# Side-chain edits to a minibinder against a Sodalis ankyrin repeat protein

The target was an ankyrin repeat domain-containing protein from Sodalis.

Target sequence: MTIQILLNHNDIDINRGDQLGFTPLMRAAQGNHHAAIAELLTHPAIAINLRNISGMSALSLAVERGHTEAVQQLLSVAGVTIQQRDNAGRTPLTLAQHGRHPRIAALLERYAADAAVPR

Starting binder sequence: SEVSEEEELEERLREEAAKLLATVEKLLWYIEEKGRGNPEIMREARKVREELDEVLEVPEDFEEIVRKLKKMRKTLKRLVAKIEQ

Predicted complex (target, then binder):
């Protein structure tokens, strides 16, 4: 494989979703792949708040699956949105409550309280 | 052109899949809240949620996605009817 071919493959948009709108970050969050999440979050062009075909972000997917570690990683990123409704009208907090994820619900509530304080 | 028509058909199927997904999620939400006292209903709902996860994990063409979502919707509507009896 030539260096030019490698450079062309490196033009792949890190935020490109599959046909269902799942980005690499969404898949990593859904699977609780914390090392993959950490690597993706090092890219300055990462779009943390994109939504898939269901209107779910990476955060929503991690919350739905009960992945506390992935949720903590995503909440550490400036600009992450926690009030966004998916296409079924669900927010990350309602997903955590419905799924019986009290630790995640507490994390989301703590994040919301801290976001009310000026940065 | 044929490319433009194929892209338009795929977008319509994608939009239909998105609407079906929202419906399936709303029905699952209702059943998981209102069927909580019935273990058989909850077991069936969990199976449908697992099927939904598989559909969303393995990319298929939108015709197949729509077909599976319509089957799930039919199952979930039957469960809602059981809850409401």
């Amino acid at each position: 494989m030539t260096i030019q071919i490698l450079l062309n493959h490196n033009d792949i948009d890190i935020n490109r979703g599959d046909q269902l709108g799942f980005t690499p970050l969404m898949r990593a969050a859904q699977g609780n792949h914390h090392a993959a999440i950490a690597e993706l979050l090092t890219h300055p062009a990462i779009a943390i708040n994109l939504r898939n075909i269901s209107g779910m972000s990476a955060l929503s997917l991690a919350v739905e699956r009960g992945h506390t570690e992935a949720v903590q990683q995503l909440l550490s990123v400036a600009g992450v949105t926690i009030q966004q409704r998916d296409n079924a009208g669900r927010t990350p907090l309602t997903l955590a409550q419905h799924g019986r994820h009290p630790r995640i619900a507490a994390l989301l509530e703590r994040y919301a309280a801290d976001a009310a304080v000026p940065r | 052109s044929e490319v433009s028509e194929e892209e338009e058909l795929e977008e319509r199927l994608r939009e239909e899949a998105a609407k079906l997904l929202a419906t399936v999620e709303k029905l699952l939400w209702y059943i998981e809240e209102k069927g909580r006292g019935n273990p058989e209903i909850m077991r069936e709902a969990r199976k449908v949620r697992e099927e939904l996860d598989e559909v969303l994990e393995v990319p298929e063409d939108f015709e197949e996605i729509v077909r599976k979502l319509k089957k799930m919707r039919k199952t979930l509507k039957r469960l809602v009817a059981k809850i409401e009896q």

All structures and outcomes described here were computed by a predictive model, not measured.

## Round 1: L56M

Leu56, in the binder's second helix, lay against target Phe22 and made a backbone hydrogen bond to target Arg27. With methionine there, the design ranked better and became the current lead. Met56 kept both contacts and also reached target Leu20, suggesting that the longer, flexible chain covered this hydrophobic patch more fully.

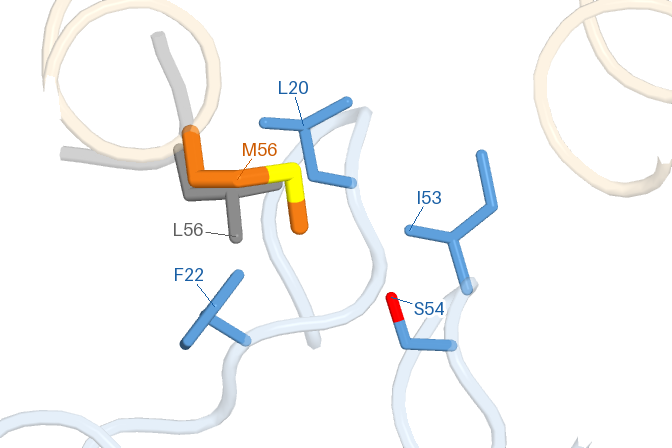
L56M, with the old side chain in gray, the new one in orange, and target Leu20, Phe22, Ile53 and Ser54 in blue. The close-ups each come from a single predicted structure, whose polar contacts are dashed; the description keeps to bonds found in a majority of the models.

## Round 2: F62W

Tryptophan replaced the binder's third-helix Phe62, which rested on target Gln19 and Leu20. The ranking hardly moved, and the edit was not kept. Trp62 added a contact with target Ile53, but the extra ring surface apparently offered little.

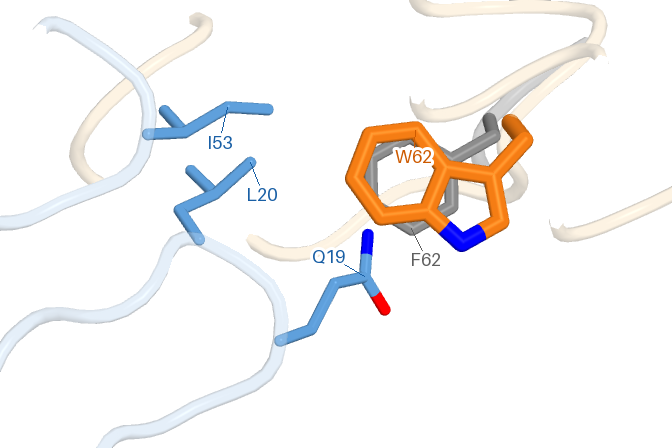
F62W beside target Gln19, Leu20 and Ile53.

## Round 3: R36Q and I65V

Binder Arg36, in a loop near the like-charged target Arg100, became glutamine, while third-helix Ile65, which grazed target Gln19 and Leu20, became valine. The pair ranked worse and was dropped. Neither new residue held a steady contact, although binder Asp53 gained a salt bridge to target Arg65 and binder Pro59 met target Asp18. These contacts did not readily explain the decline.

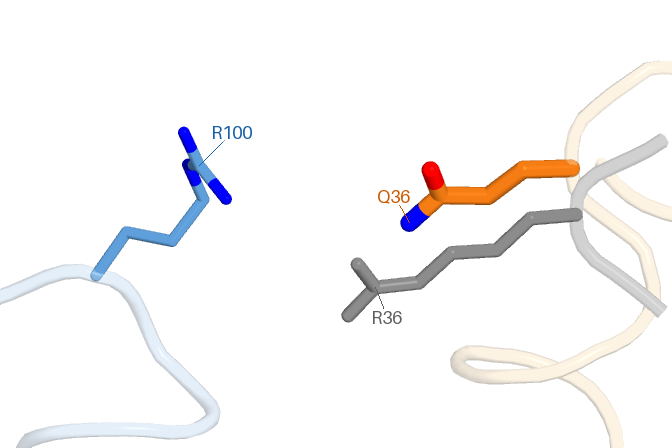
R36Q shown with target Arg100.

## Round 4: A17D

Ala17, a first-helix binder residue in faint contact with target Ile53, was changed to aspartate. By the model, this variant was far less likely to bind, and it was discarded. It could not be placed reliably on the target, possibly because a carboxylate is costly to strip of water beside a hydrophobic side chain.

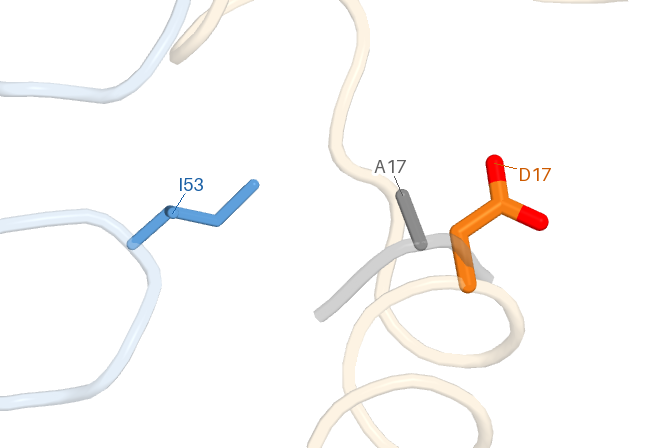
A17D near target Ile53, with the variant laid onto the earlier design's pose.

## Round 5: A17K and L21F

In the binder's first helix, lysine replaced Ala17 and phenylalanine replaced Leu21. The alanine had only brushed target Ile53, whereas the leucine sat firmly against it. A much weaker binder was expected, and the current lead stood. No dependable binding arrangement emerged; either larger residue could have crowded Ile53.

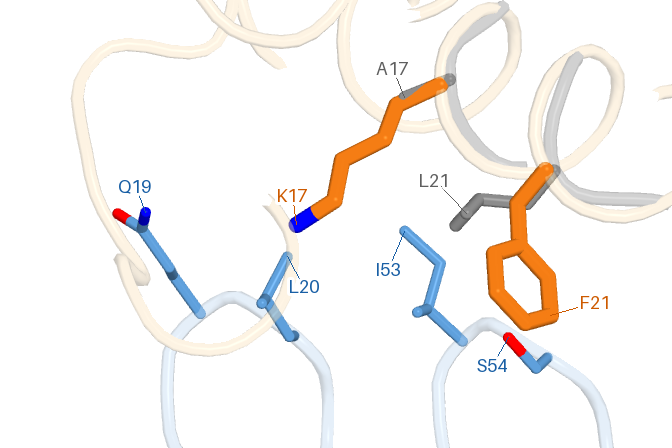
L21F and A17K superimposed on the earlier design's pose, with target Gln19, Leu20, Ile53 and Ser54.

## Round 6: R14L and D53E

The binder's first-helix Arg14, lightly touching target Gln19 and Ile53, became leucine. Its second-helix Asp53, in marginal contact with target Arg65 in the current lead, became glutamate. The design ranked far worse and was set aside. Its placement was uncertain, and such light original contacts offered no clear explanation.

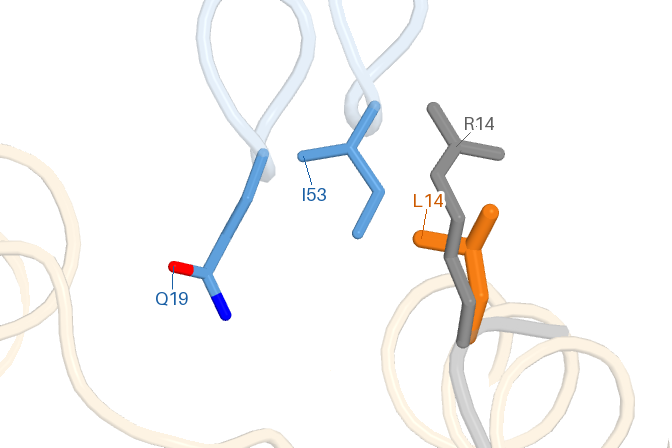
R14L with target Gln19 and Ile53.

## Round 7: E32R

This edit reversed the charge of the binder's first-helix Glu32, which leaned on target His98 and hydrogen-bonded to it. The model judged binding far less likely, so glutamate stayed. No reliable complex was predicted. Arginine may have forfeited the hydrogen bond while bringing positive charge toward target Arg100.

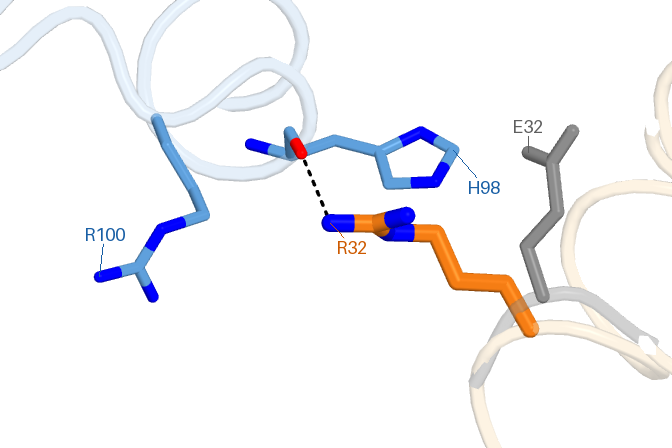
E32R alongside target His98 and Arg100.

## Round 8: E57Q

Glu57, in the binder's second helix and just within reach of target Arg27, was neutralized to glutamine. The variant was about as likely to bind, by the model, and the current lead was retained. Gln57 formed a hydrogen bond to target Gln30, which perhaps did little more than replace bonds to water.

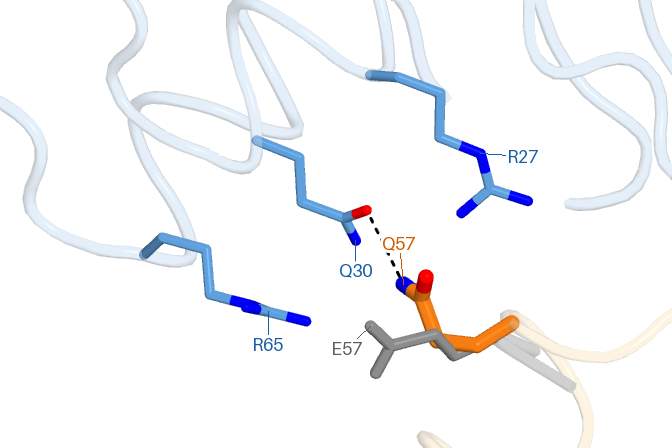
E57Q among target Arg27, Gln30 and Arg65.

## Round 9: E60K and F62L

Lysine replaced the binder's loop residue Glu60, which had a backbone hydrogen bond to target Gln19, and leucine replaced Phe62, which covered target Gln19 and Leu20. The result was expected to be a weaker binder and was not adopted. Lys60 only skimmed Gln19, and Leu62 kept Gln19 but lost Leu20. Binder Ile65 settled onto Leu20, while binder Leu21 left target Ile53. Either edit could have loosened this end of the interface.

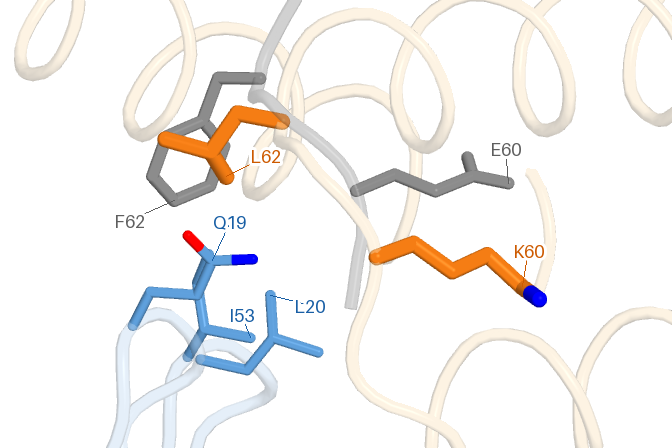
F62L and E60K with target Gln19, Leu20 and Ile53.

## Round 10: E32L and E60H

Binder Glu32, the hydrogen-bond partner of target His98, became leucine, and binder Glu60, linked by a backbone hydrogen bond to target Gln19, became histidine. Together they ranked far worse, and neither was kept. His60 preserved the backbone bond, but Leu32 touched His98 without bonding to it. Binder Glu33 also lost its hydrogen bond to His98, and binder Trp29 parted from target Thr94 and Leu95. Disruption around His98 probably outweighed a new salt bridge between binder Glu57 and target Arg65, though the edits were not tested separately.

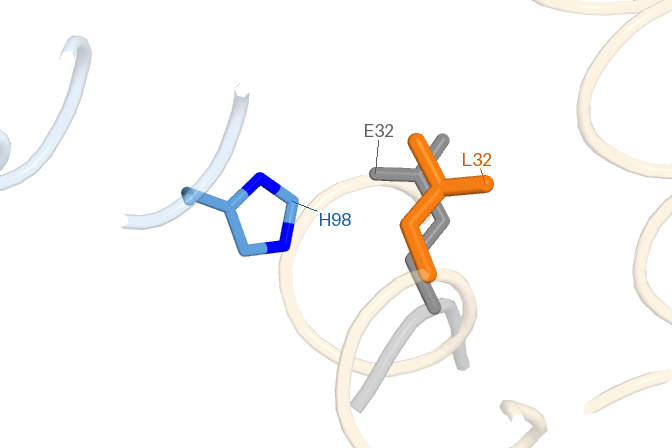
E32L next to target His98.

## Round 11: W29L and I65Q

The binder's first-helix Trp29, spread across target Arg90, Thr94, Leu95 and His98, became leucine. Binder Ile65, at the fringe of target Gln19 and Leu20, became glutamine. Predicted binding was far weaker, leaving the current lead in place. The model found no trustworthy orientation. Losing the broad aromatic face was a plausible cause, but the polar residue at position 65 may have contributed.

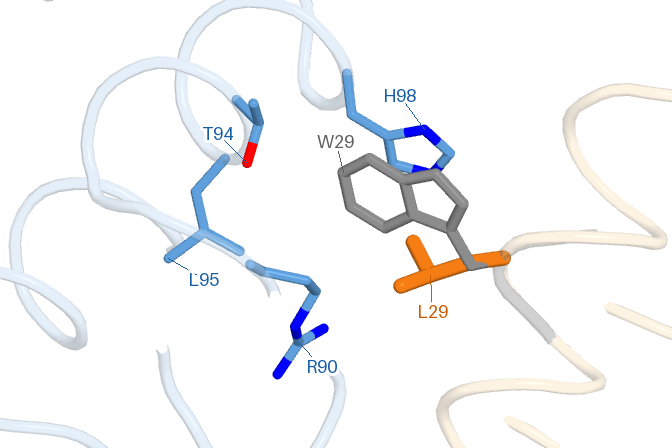
W29L laid onto the earlier design's pose, with target Arg90, Thr94, Leu95 and His98.

## Round 12: A17W

Tryptophan took the place of binder Ala17, at the edge of target Ile53. The variant ranked far worse and was rejected. It had no well-defined position on the target. Since acidic, basic and aromatic replacements had all fared badly (lysine alongside another edit), limited room seemed a better explanation than charge alone.

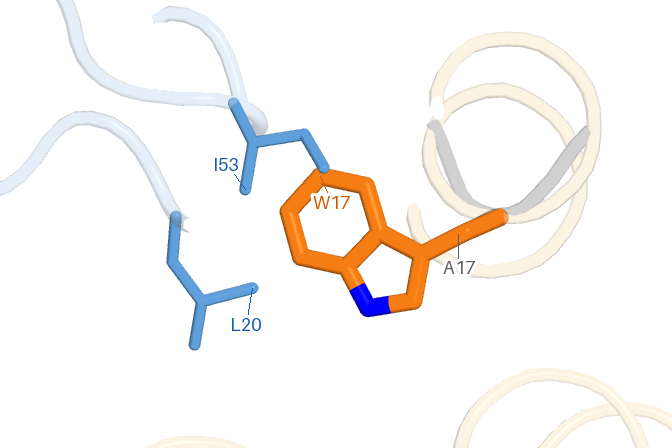
A17W overlaid on the earlier design's pose, near target Leu20 and Ile53.

## Round 13: E25Q and W29V

Glutamine replaced the binder's first-helix Glu25, which lay against target Arg90 in a salt bridge, close to the like-charged target Glu64. Valine replaced binder Trp29, which covered Arg90, Thr94, Leu95 and His98 on the target. This design was much less likely to bind, by the model, and went no further. Gln25 made only glancing contact with target Glu64, Ala88 and Arg90, as did Val29 with Arg90 and His98. Losing both the ion pair and the ring on Arg90 probably outweighed any relief of repulsion.

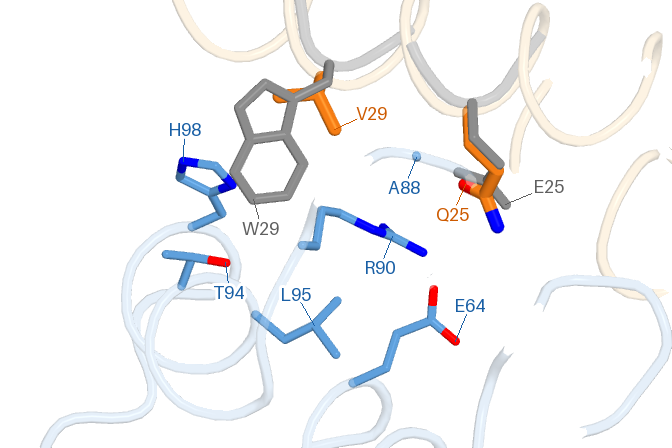
W29V and E25Q with target Glu64, Ala88, Arg90, Thr94, Leu95 and His98.

## Round 14: A22S and D53T

The binder's first-helix Ala22, nestled against target Asn87, became serine, and its Asp53, loosely touching target Arg65, became threonine. The ranking fell steeply, and both edits were dropped. No credible complex was available to show why. A hydroxyl may have fitted poorly against Asn87, or threonine may have cost a useful charge and some helix stability.

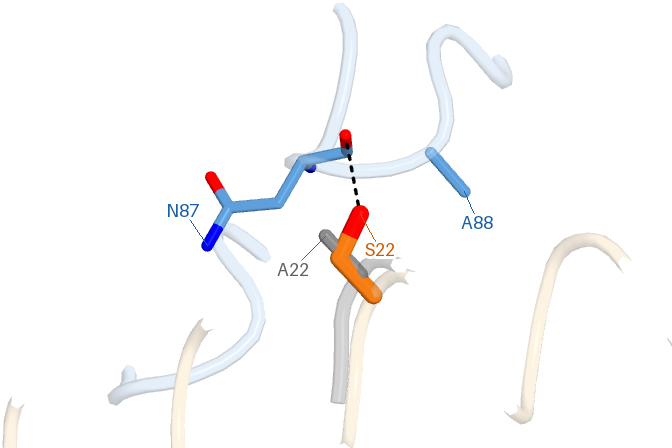
A22S beside target Asn87 and Ala88.

## Round 15: W29Y and E33L

Binder Trp29, lying over target Arg90, Thr94, Leu95 and His98, became tyrosine. One helical turn along, Glu33, which touched and hydrogen-bonded to His98, became leucine. The variant was expected to bind far more weakly and was not carried forward. Tyr29 scarcely reached His98, and Leu33 had no stable partner. Binder Phe62 lost target Leu20, although binder Glu57 gained a salt bridge to target Arg65. The lost hydrogen bond, the more polar ring, or both may have been responsible.

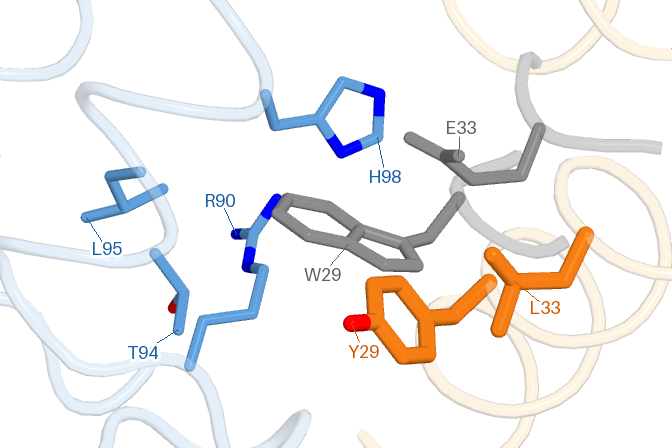
W29Y and E33L with target Arg90, Thr94, Leu95 and His98.

## Round 16: W29F and M56Y

Phenylalanine replaced binder Trp29 over target Arg90, Thr94, Leu95 and His98. Tyrosine replaced binder Met56, which contacted target Leu20 and Phe22 and had a backbone hydrogen bond to Arg27. The combination ranked better and became the current lead. Phe29 retained Arg90 and His98. Tyr56 gave up Leu20 but kept Phe22 and the backbone bond, and it both lay against and hydrogen-bonded to target Ser54. Binder Glu57 also formed a salt bridge with target Arg65. Tyrosine plausibly suited this partly polar patch while phenylalanine preserved enough aromatic surface, but neither edit could be credited alone.

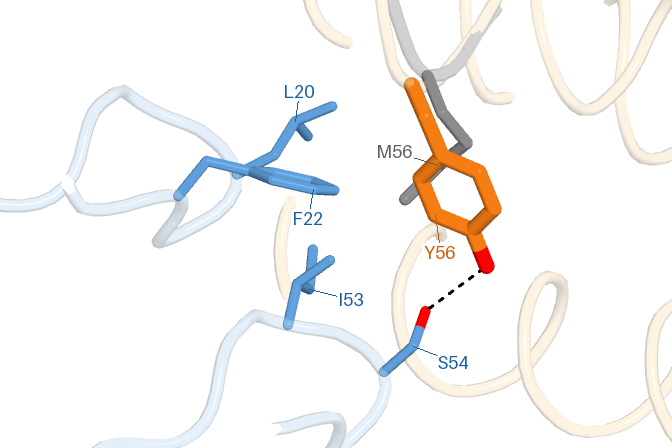
M56Y among target Leu20, Phe22, Ile53 and Ser54.

## Round 17: A18K and E60M

The binder's first-helix Ala18, resting on target Ile53, became lysine, and its Glu60, with a backbone hydrogen bond to target Gln19, became methionine. By the model, the design was more likely to bind, and it took over as the current lead. Both new residues kept those contacts, while binder Lys26 eased away from target Ala88. The contacts did not account for the gain.

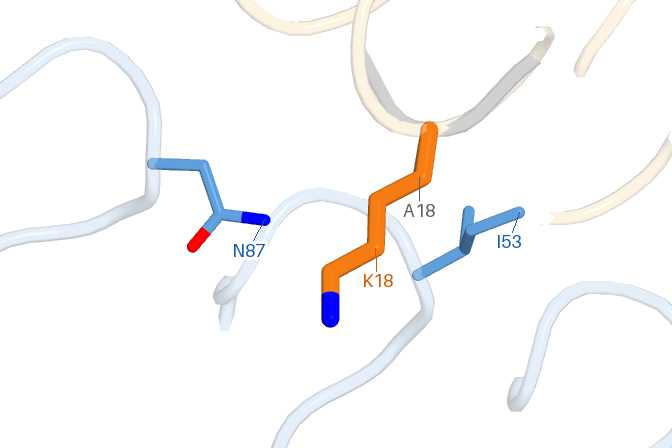
A18K with target Ile53 and Asn87.

## Round 18: K26T and R49H

Threonine replaced the binder's first-helix Lys26, which now only brushed target Ala88. Histidine replaced its second-helix Arg49, which formed a salt bridge with target Glu64 near the like-charged target Arg90. A far weaker binder was predicted, and the current lead was unchanged. The variant could not be positioned with confidence. Shorter and mostly neutral, histidine probably could not sustain the salt bridge, though β-branched threonine may also have strained the first helix.

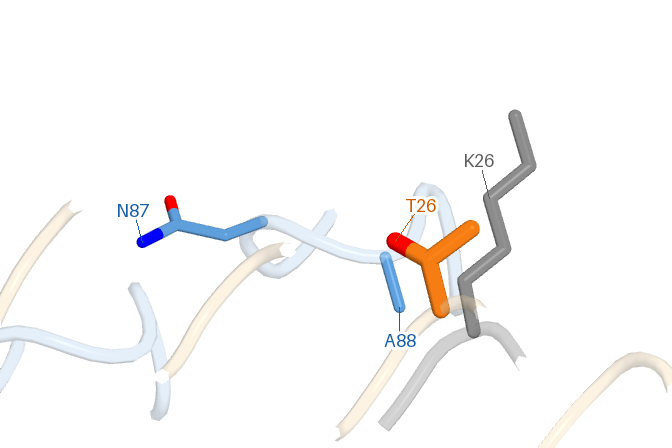
K26T near target Asn87 and Ala88.

## The design carrying A18K, W29F, L56Y and E60M

The best design overall came from round 17 and ranked far better than the starting binder, with a confidently predicted interface.

Final binder sequence: SEVSEEEELEERLREEAKKLLATVEKLLFYIEEKGRGNPEIMREARKVREELDEVYEVPMDFEEIVRKLKKMRKTLKRLVAKIEQ

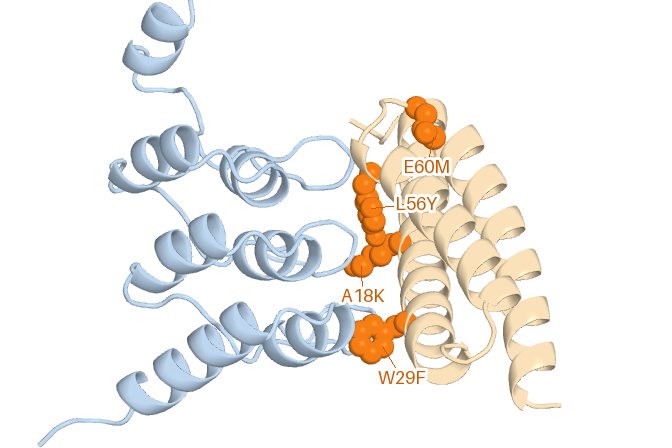
The whole final complex, with the target in pale blue, the binder in pale orange and the side chains that differ from the start as orange spheres.

## What the predictions favored

Along the binder's first helix, the predictions favored phenylalanine or tryptophan at position 29, lying over target Arg90 and His98. Glutamates flanked this ring: Glu25 paired with Arg90, while Glu32 and Glu33 hydrogen-bonded to His98. Binder Arg14, Lys18 and Leu21 gathered around target Ile53, and alanine was preferred at positions 17 and 22.

On the second helix, binder Arg49 complemented target Glu64, and binder Asp53 and Glu57 complemented target Arg65, although the charge at 57 had been dispensable in an earlier lead. Position 56 suited a long or aromatic side chain on target Phe22, with tyrosine also bonding to target Ser54. Binder position 60 held target Gln19 through a backbone hydrogen bond and did not need to be acidic. At position 62, phenylalanine sufficed to cover target Gln19 and Leu20.

The clearest things to avoid, each shown by single edits, were a larger residue at position 17 and charge reversal at position 32. Paired edits argued less directly against an aliphatic residue at 29 or 62, and against removing the charged side chains at 25, 33 or 49. No design that removed a nearby like charge improved its ranking, so the predictions favored keeping this network of salt bridges and hydrogen bonds intact around the aromatic contacts.